Engineer: What surface of the target does this binder cover, and what are the sequences?

Analyst: Mostly a face of beta strands, including one exposed strand edge, on an ADP ribosyltransferase domain-containing protein from Methanospirillum hungatei. Every structure and outcome here is a computed prediction, untested by experiment.

Engineer: I have the target as: MYLHIANIDSSFNKPDSITTERNNHFFGLGIEKAKDIIKDGAYHEPAYRSSSLDLSTAYGFAAKERDESGFCNVFMFQTPPGTKALSLGDGEYEYLMPRGEEYVVGDIFNADRFEYKHTDYGVERVTPLEKVRMILLKRVIR

And the starting 75-residue minibinder as: MSEKDKKLQELVDEFKKSGDYSLESLKKVISSLLKVGSVGSLIYIAELIYEFGPEYIPELKEFLKENGVSAILKN

Predicted starting complex, target first:
Amino acid sequence: MYLHIANIDSSFNKPDSITTERNNHFFGLGIEKAKDIIKDGAYHEPAYRSSSLDLSTAYGFAAKERDESGFCNVFMFQTPPGTKALSLGDGEYEYLMPRGEEYVVGDIFNADRFEYKHTDYGVERVTPLEKVRMILLKRVIR
Amino acid sequence: MSEKDKKLQELVDEFKKSGDYSLESLKKVISSLLKVGSVGSLIYIAELIYEFGPEYIPELKEFLKENGVSAILKN
């Protein structure tokens, strides 16, 4: 485990891990963790927070757990160009953030239905997201 | 920047250049941002409300609710 952590940590020092665009990152969490984060107004990630630039991917994970109102929880944060974020695939949308990132909860949007319009392999698609709570996070930059 | 992120930015830039920051103008740009359906629409909407329409927050929250979005704005 510690050898793997050291190898992952060193990957964030490479030029390839520096982003060149502003990105919106999404991830889903279960209802109990989401409730805790919303209650605390903050989220400390001791590990490498995995996220996707594709909202529908994050929604797919989030929608596995819904609260009593039927809402699932999707978290979102932005990164500016020049952010250390490790791409997990060959052109994949998945990224790892450095371990130990801190987030503060900002605005929350409860959408009964959000029509996510995107392009999938050159074809325009509309993916309806049902009863999604979007929790906007602000990264704490030190 | 994705093509939809560029569209969102264009809508925001057009709104800013108009110089019209009335409640009606805010409702129009927010409606347009919602129709884009991009992952960043909600971020842009929140930023617009706090930068240009903080005095209209109650009215804009009701407008969002009429469009199926209930917002807790903490900025």
């Amino acid at each position: 485990m510690y050898l793997h952590i050291a190898n992952i940590d060193s990957s964030f020092n490479k030029p390839d891990s520096i982003t060149t665009e502003r990105n919106n990152h999404f991830f889903g969490l279960g209802i109990e963790k989401a409730k805790d984060i919303i209650k605390d107004g903050a989220y400390h990630e001791p590990a490498y927070r995995s996220s996707s630039l594709d909202l529908s991917t994050a929604y797919g994970f989030a929608a596995k757990e819904r609260d009593e109102s039927g809402f699932c929880n999707v978290f979102m944060f932005q990164t500016p160009p020049g952010t250390k974020a490790l791409s997990l695939g060959d052109g994949e949308y998945e990224y790892l953030m450095p371990r130990g990132e801190e987030y503060v909860v900002g605005d929350i949007f409860n959408a009964d239905r959000f029509e996510y319009k995107h392009t999938d392999y050159g074809v325009e698609r509309v993916t309806p997201l049902e009863k999604v709570r979007m929790i906007l996070l602000k990264r704490v930059i030190r | 920047m994705s093509e939809k992120d560029k569209k969102l930015q264009e809508l925001v830039d057009e709104f800013k250049k108009s110089g019209d920051y009335s409640l009606e103008s805010l409702k129009k740009v927010i409606s347009s941002l919602l129709k884009v359906g991009s992952v960043g629409s909600l971020i842009y909407i929140a930023e617009l409300i706090y930068e240009f329409g903080p005095e209209y927050i109650p009215e804009l929250k009701e407008f969002l609710k009429e469009n199926g979005v209930s917002a807790i704005l903490k900025n």

The first design is M1L/G68M. The binder's M1 and G68, both in loops, make backbone hydrogen bonds to the target's E21 and D112, respectively. Is this a predicted gain or loss for binding?

Analyst: A loss. The variant has no reliable placement on the target. Position 68 may need glycine's flexibility, but either mutation could be responsible. The starting design stays.

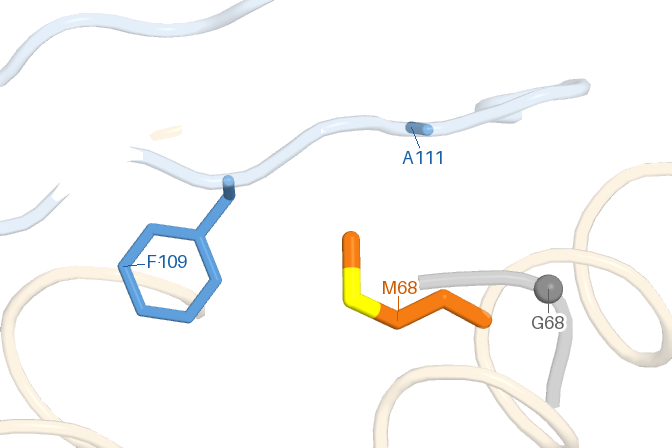
G68M, laid onto the starting pose near the target's F109 and A111, with the old side chain gray, the new one orange and target residues blue. These views use one predicted model apiece and draw its polar contacts as dashes; the text follows the consensus of the predictions, so the two can differ.

Engineer: D5, in the binder's first helix, only grazes the target's N24. Is D5E predicted to bind less or more avidly than the best design so far?

Analyst: About equally. Glutamate brushes the target's R22 and N24 without engaging either firmly, so its extra length seems to add little. It isn't kept.

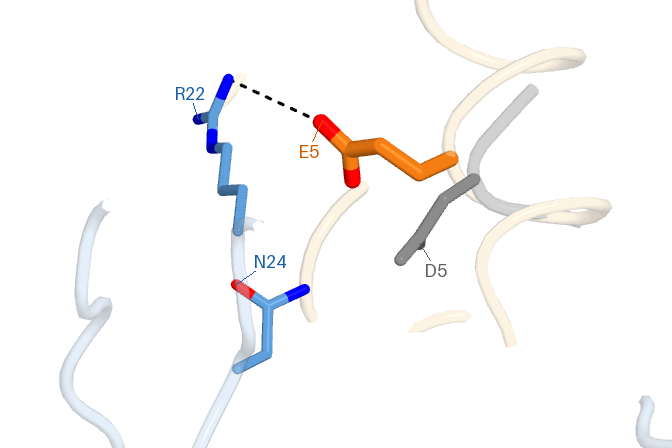
D5E with the target's R22 and N24.

Engineer: The binder's loop residue G37 makes a backbone hydrogen bond with the target's K117. How would you describe the predicted impact of G37D on binding?

Analyst: Positive, most likely, and it is carried forward. Aspartate itself makes no lasting contact, but the binder's S38 now hydrogen-bonds to the backbone of the target's E115, and its L42 meets the target's F114. That may reflect a resettled loop, and it apparently outweighs losing the binder's I43 contact with L136 and its G68 bond to D112.

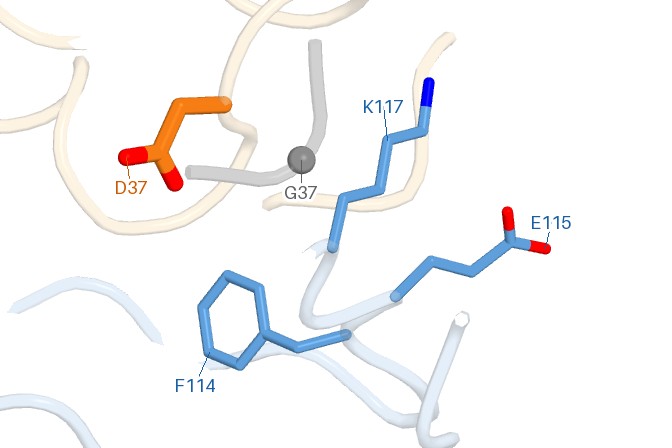
G37D with the target's F114, E115 and K117.

Engineer: The binder's V69, just before its strand, rests against the target's F109. Following V69A, how does predicted binding compare with the best design so far?

Analyst: It is far worse, with no dependable pose, so valine stays. Alanine is probably too small to cover the aromatic ring, a contact that may steady the adjoining strand.

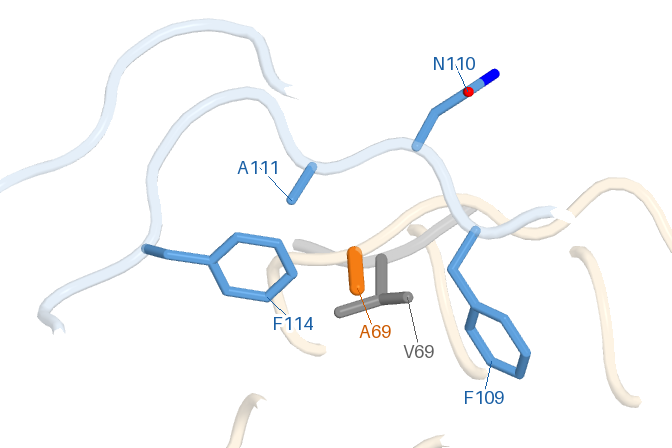
V69A with the target's F109, N110, A111 and F114.

Engineer: In the G37D background, the binder's D5 forms a salt bridge with the target's R22. Is predicted binding preserved, improved or reduced following D5E here?

Analyst: Preserved. Glutamate gives up the bridge and just skims the target's N24, which suggests the bridge is dispensable. Aspartate remains.

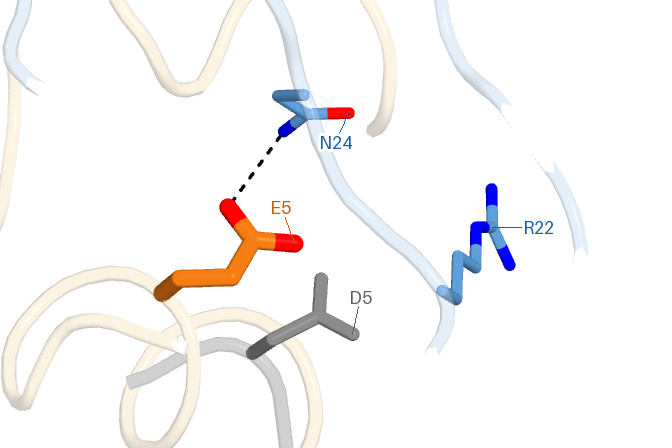
D5E in the G37D background, with the target's R22 and N24.

Engineer: Next is I43H/V69T. The binder's I43, in its third helix, touches the target's Q78, while V69 touches F109. A predicted gain or a loss?

Analyst: A loss, and neither is kept. Histidine reaches the target's M76, Q78 and L136, and threonine still meets F109. However, the binder's K35, S38 and L42 lose their contacts with the target's K117, E115 and F114, respectively. Added polarity beside greasy side chains may be the cost, though I can't assign it to one mutation.

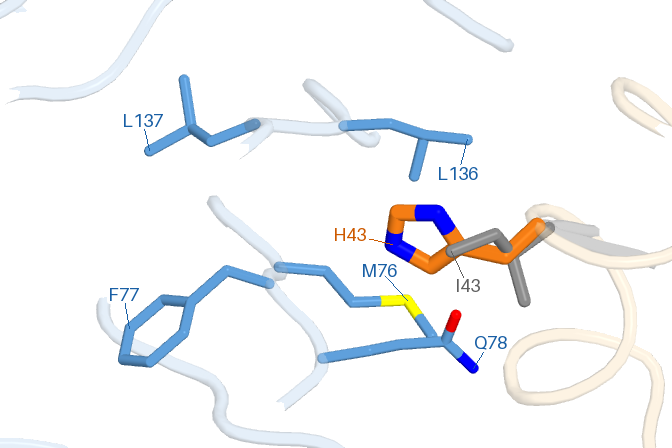
I43H with the target's M76, F77, Q78, L136 and L137.

Engineer: The binder's L73, just past its strand, lies against the target's D107. Should we expect L73F to bind less or more avidly than the best design so far?

Analyst: Equally avidly, or nearly so. Phenylalanine touches both D107 and F109 on the target. There seems to be room for a ring but little reward, so leucine stays.

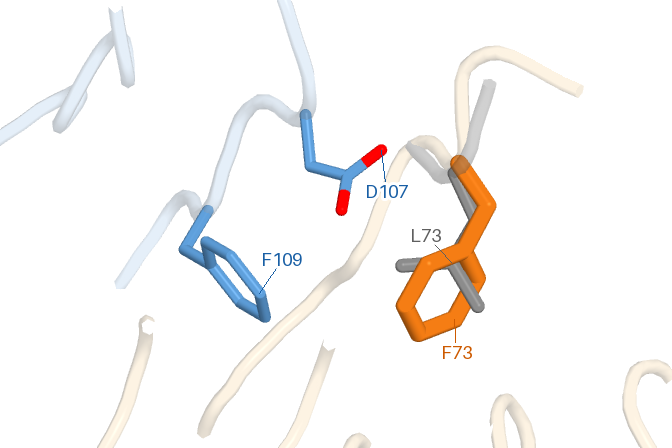
L73F with the target's D107 and F109.

Engineer: What is the predicted impact of D5V, at the binder aspartate that pairs with the target's R22?

Analyst: Negative, most likely, so it is dropped. Valine makes only glancing contact with R22 and N24, although the binder's V39 and I43 pick up the target's M134 and L136. Glutamate also lost the salt bridge, with no clear penalty, so that alone can't explain it. Perhaps a greasy, beta-branched residue suits this helical position and its polar neighbours poorly.

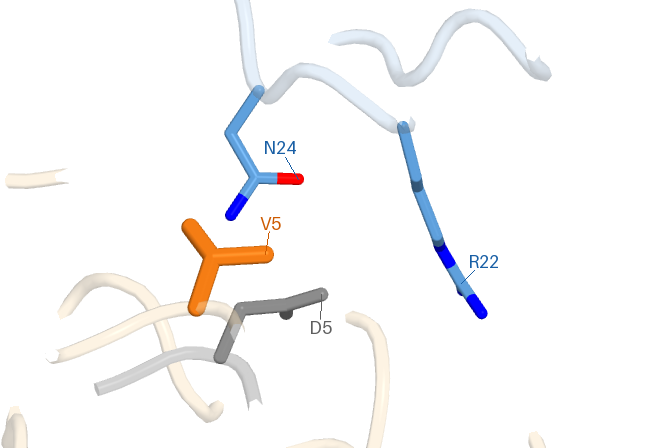
D5V with the target's R22 and N24.

Engineer: Now G68R/L73V. The binder's G68 sits lightly against the target's N110, A111 and D112, and L73 touches D107. How does predicted binding compare with the best design so far?

Analyst: It is far worse, and no convincing complex forms, so both are discarded. The mutations flank the binder's strand, and either might disturb its pairing. Both designs that replace G68 fare badly, but each has a second mutation.

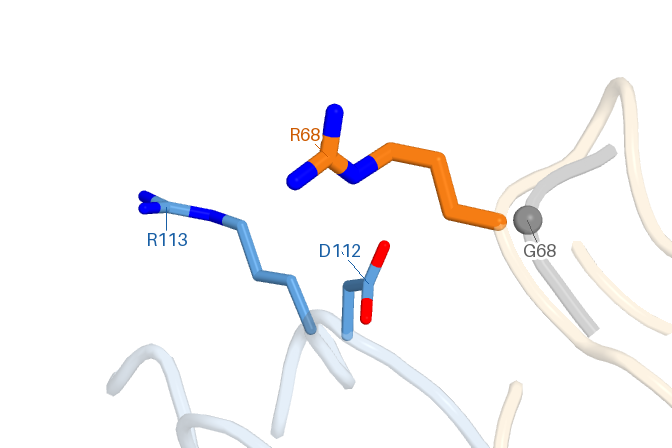
G68R with the target's D112 and R113.

Engineer: Take I43M/L73V, where the original binder residues contact the target's Q78 and D107, respectively. Is predicted binding preserved, improved or reduced?

Analyst: Greatly reduced, again without a trustworthy pose, and neither is kept. L73V is shared with the previous design, so valine may be too short where leucine and phenylalanine both fit. It never appears alone, so that is only a suspicion.

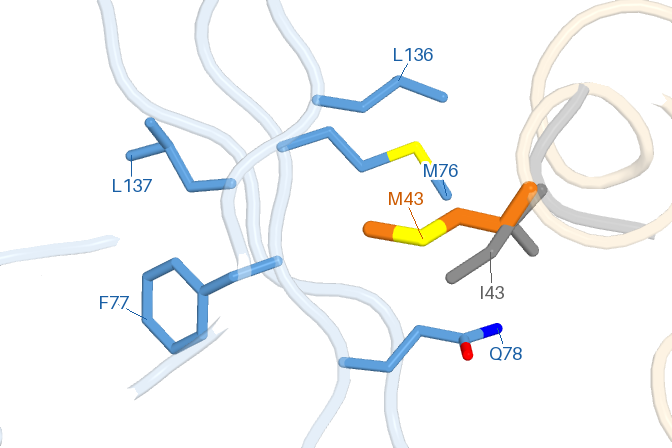
I43M with the target's M76, F77, Q78, L136 and L137.

Engineer: Would D5Y, replacing the binder's salt bridge partner for the target's R22 with an aromatic ring, be a predicted gain or loss?

Analyst: Neither one, so D5 stays. Tyrosine lies against the target's N24, while the binder's E47 takes over the bridge to R22. Those contacts may make up for the aspartate.

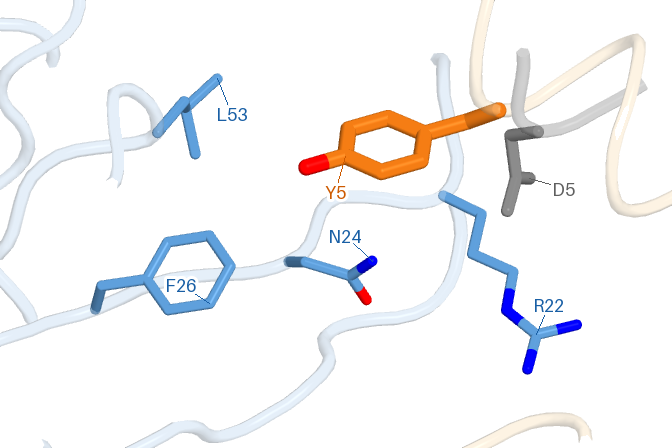
D5Y with the target's R22, N24, F26 and L53.

Engineer: K4, in the binder's first helix, leans on the target's K117 and hydrogen-bonds to its backbone. Is K4F predicted to bind less or more avidly than the best design so far?

Analyst: More avidly, and it joins G37D. The hydrogen bond goes, but the ring spreads across the target's K117, H118 and E124. Plausibly, it covers the hydrocarbon stem of K117 without bringing another positive charge alongside.

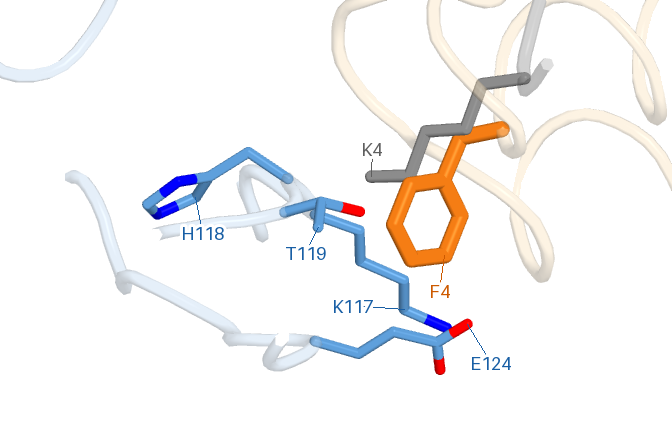
K4F with the target's K117, H118, T119 and E124.

Engineer: Then I43W/S70D. The binder's I43 now touches the target's M76, Q78 and L136, and its strand residue S70 pairs backbone to backbone with N110. What is the predicted impact?

Analyst: Positive, most likely, and both are carried forward. Tryptophan keeps those contacts and adds the target's F77. Aspartate preserves the backbone bond, and the binder's I72 gains side-chain contact with the target's I108. A broad ring may cover this partly hydrophobic patch well, but the two mutations' contributions can't be separated.

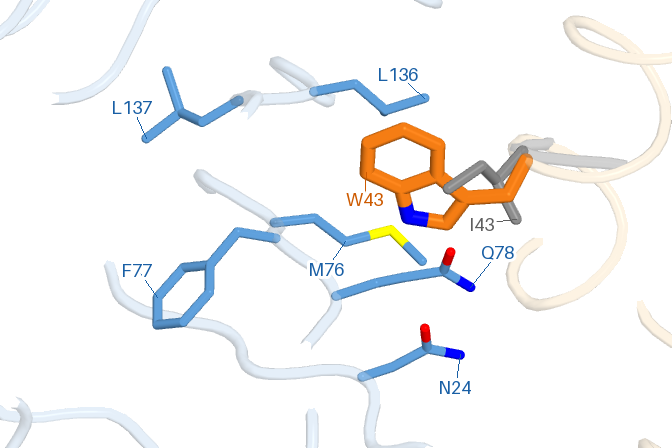
I43W with the target's N24, M76, F77, Q78, L136 and L137.

Engineer: Consider F4L/S38Q. The binder's F4 covers the target's K117, H118 and E124, and S38 bonds to the backbone of E115. How does predicted binding compare with the best design so far?

Analyst: It is better, and both are kept. Leucine touches only K117. Glutamine retains the E115 bond and also lies against the target's F114, while the binder's W43 extends to L137 and K138. Glutamine's longer reach may help, though neither mutation can claim the credit alone. A ring at position 4 seems unnecessary in this combination.

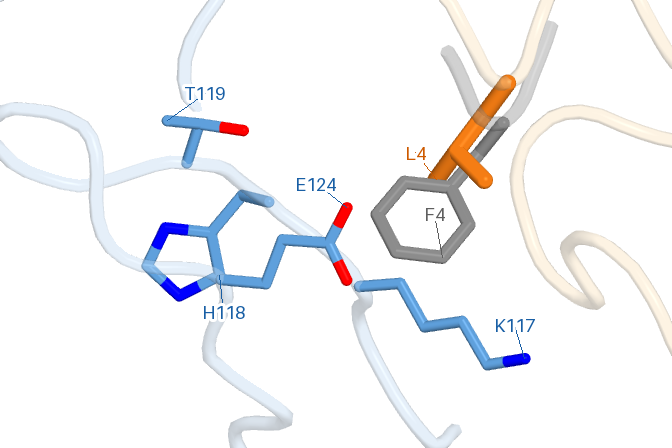
F4L with the target's K117, H118, T119 and E124.

Engineer: A46, in the binder's third helix, sits against the target's F109. Is predicted binding preserved, improved or reduced following A46E?

Analyst: Preserved. Glutamate forms a salt bridge with the target's K138 but also presses against the like-charged D107. Its F109 contact goes, as does the one between the binder's W43 and the target's L137. The effects probably cancel, and alanine stays.

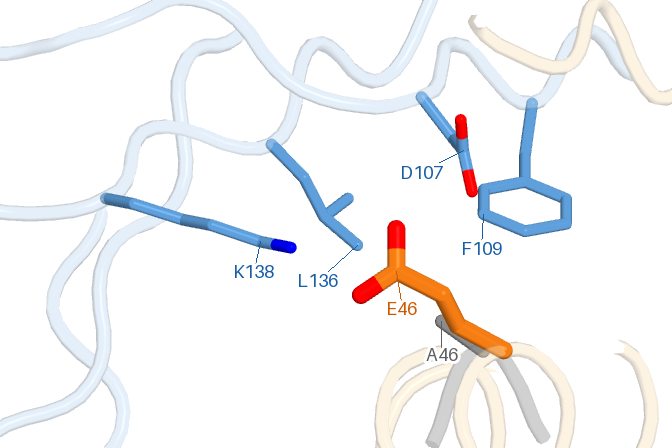
A46E with the target's D107, F109, L136 and K138.

Engineer: And E47A/D70P? The binder's E47 just brushes the target's Q78, while D70 rests against N110 and pairs with its backbone. A predicted gain or a loss?

Analyst: A large loss, so neither is adopted. Alanine makes no stable contact, and proline keeps only a backbone bond to N110. The binder's D5 gains packing with the target's R22, but its L4, K35 and V36 all let go of K117. Proline, which lacks an amide hydrogen, may distort the strand and shift the binder, though E47A could contribute.

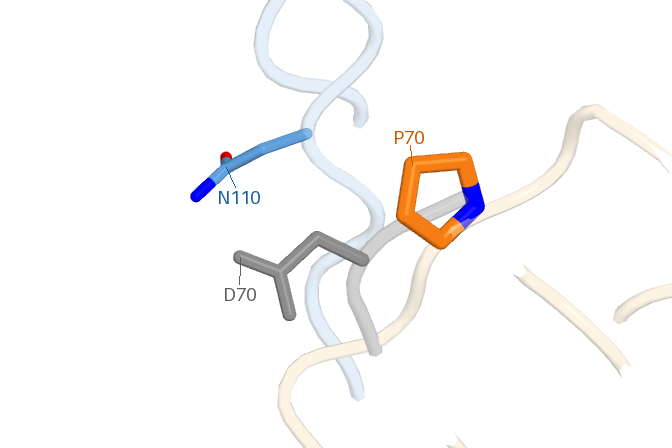
D70P with the target's N110.

Engineer: Which design comes out best overall?

Analyst: The one carrying K4L/G37D/S38Q/I43W/S70D relative to the start. It is predicted to bind far better than the starting design, with a confidently modelled interface.

Its sequence is: MSELDKKLQELVDEFKKSGDYSLESLKKVISSLLKVDQVGSLWYIAELIYEFGPEYIPELKEFLKENGVDAILKN

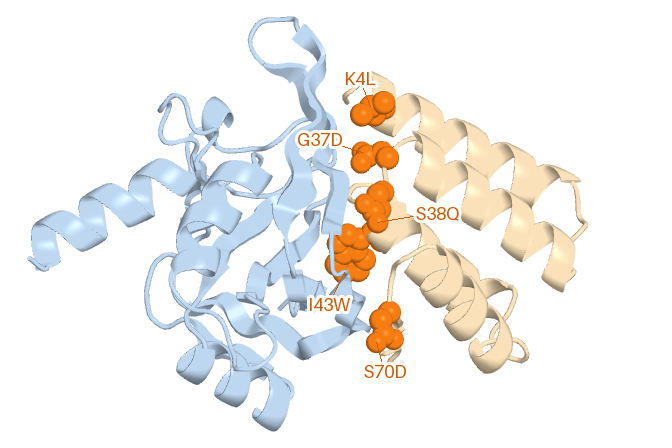
The whole final complex, with the target pale blue, the binder pale orange and side chains that differ from the start as orange spheres.

Engineer: So what does this target want from a binder?

Analyst: The predictions favor backbone pairing with a hydrophobic patch beside it. The binder's D70, I72 and K74 hydrogen-bond along the target's strand edge at N110, I108 and D107, respectively. The binder's L42, A46, V69, A71 and L73 surround the target's F109, and its V39 covers F26, L55, F114 and Y116. Position 69 appears to need valine's nonpolar bulk, while 73 accepts leucine or phenylalanine.

Around that core, they favor aspartate at binder position 37 and a hydrophobic residue at 4, against the target's K117, which the backbones of the binder's K35 and V36 also hold. Tryptophan at 43, across the target's F77, Q78 and L136, and glutamine at 38, against F114 and E115, each belong to a favored pair of mutations. Position 5 tolerates aspartate, glutamate or tyrosine, and a salt bridge from 46 brings no net benefit.

They argue against alanine at 69 and valine at 5. With less certainty, since these come only in pairs, they also disfavor replacing G68, histidine or methionine at 43, threonine at 69, valine at 73, and proline at 70 together with alanine at 47.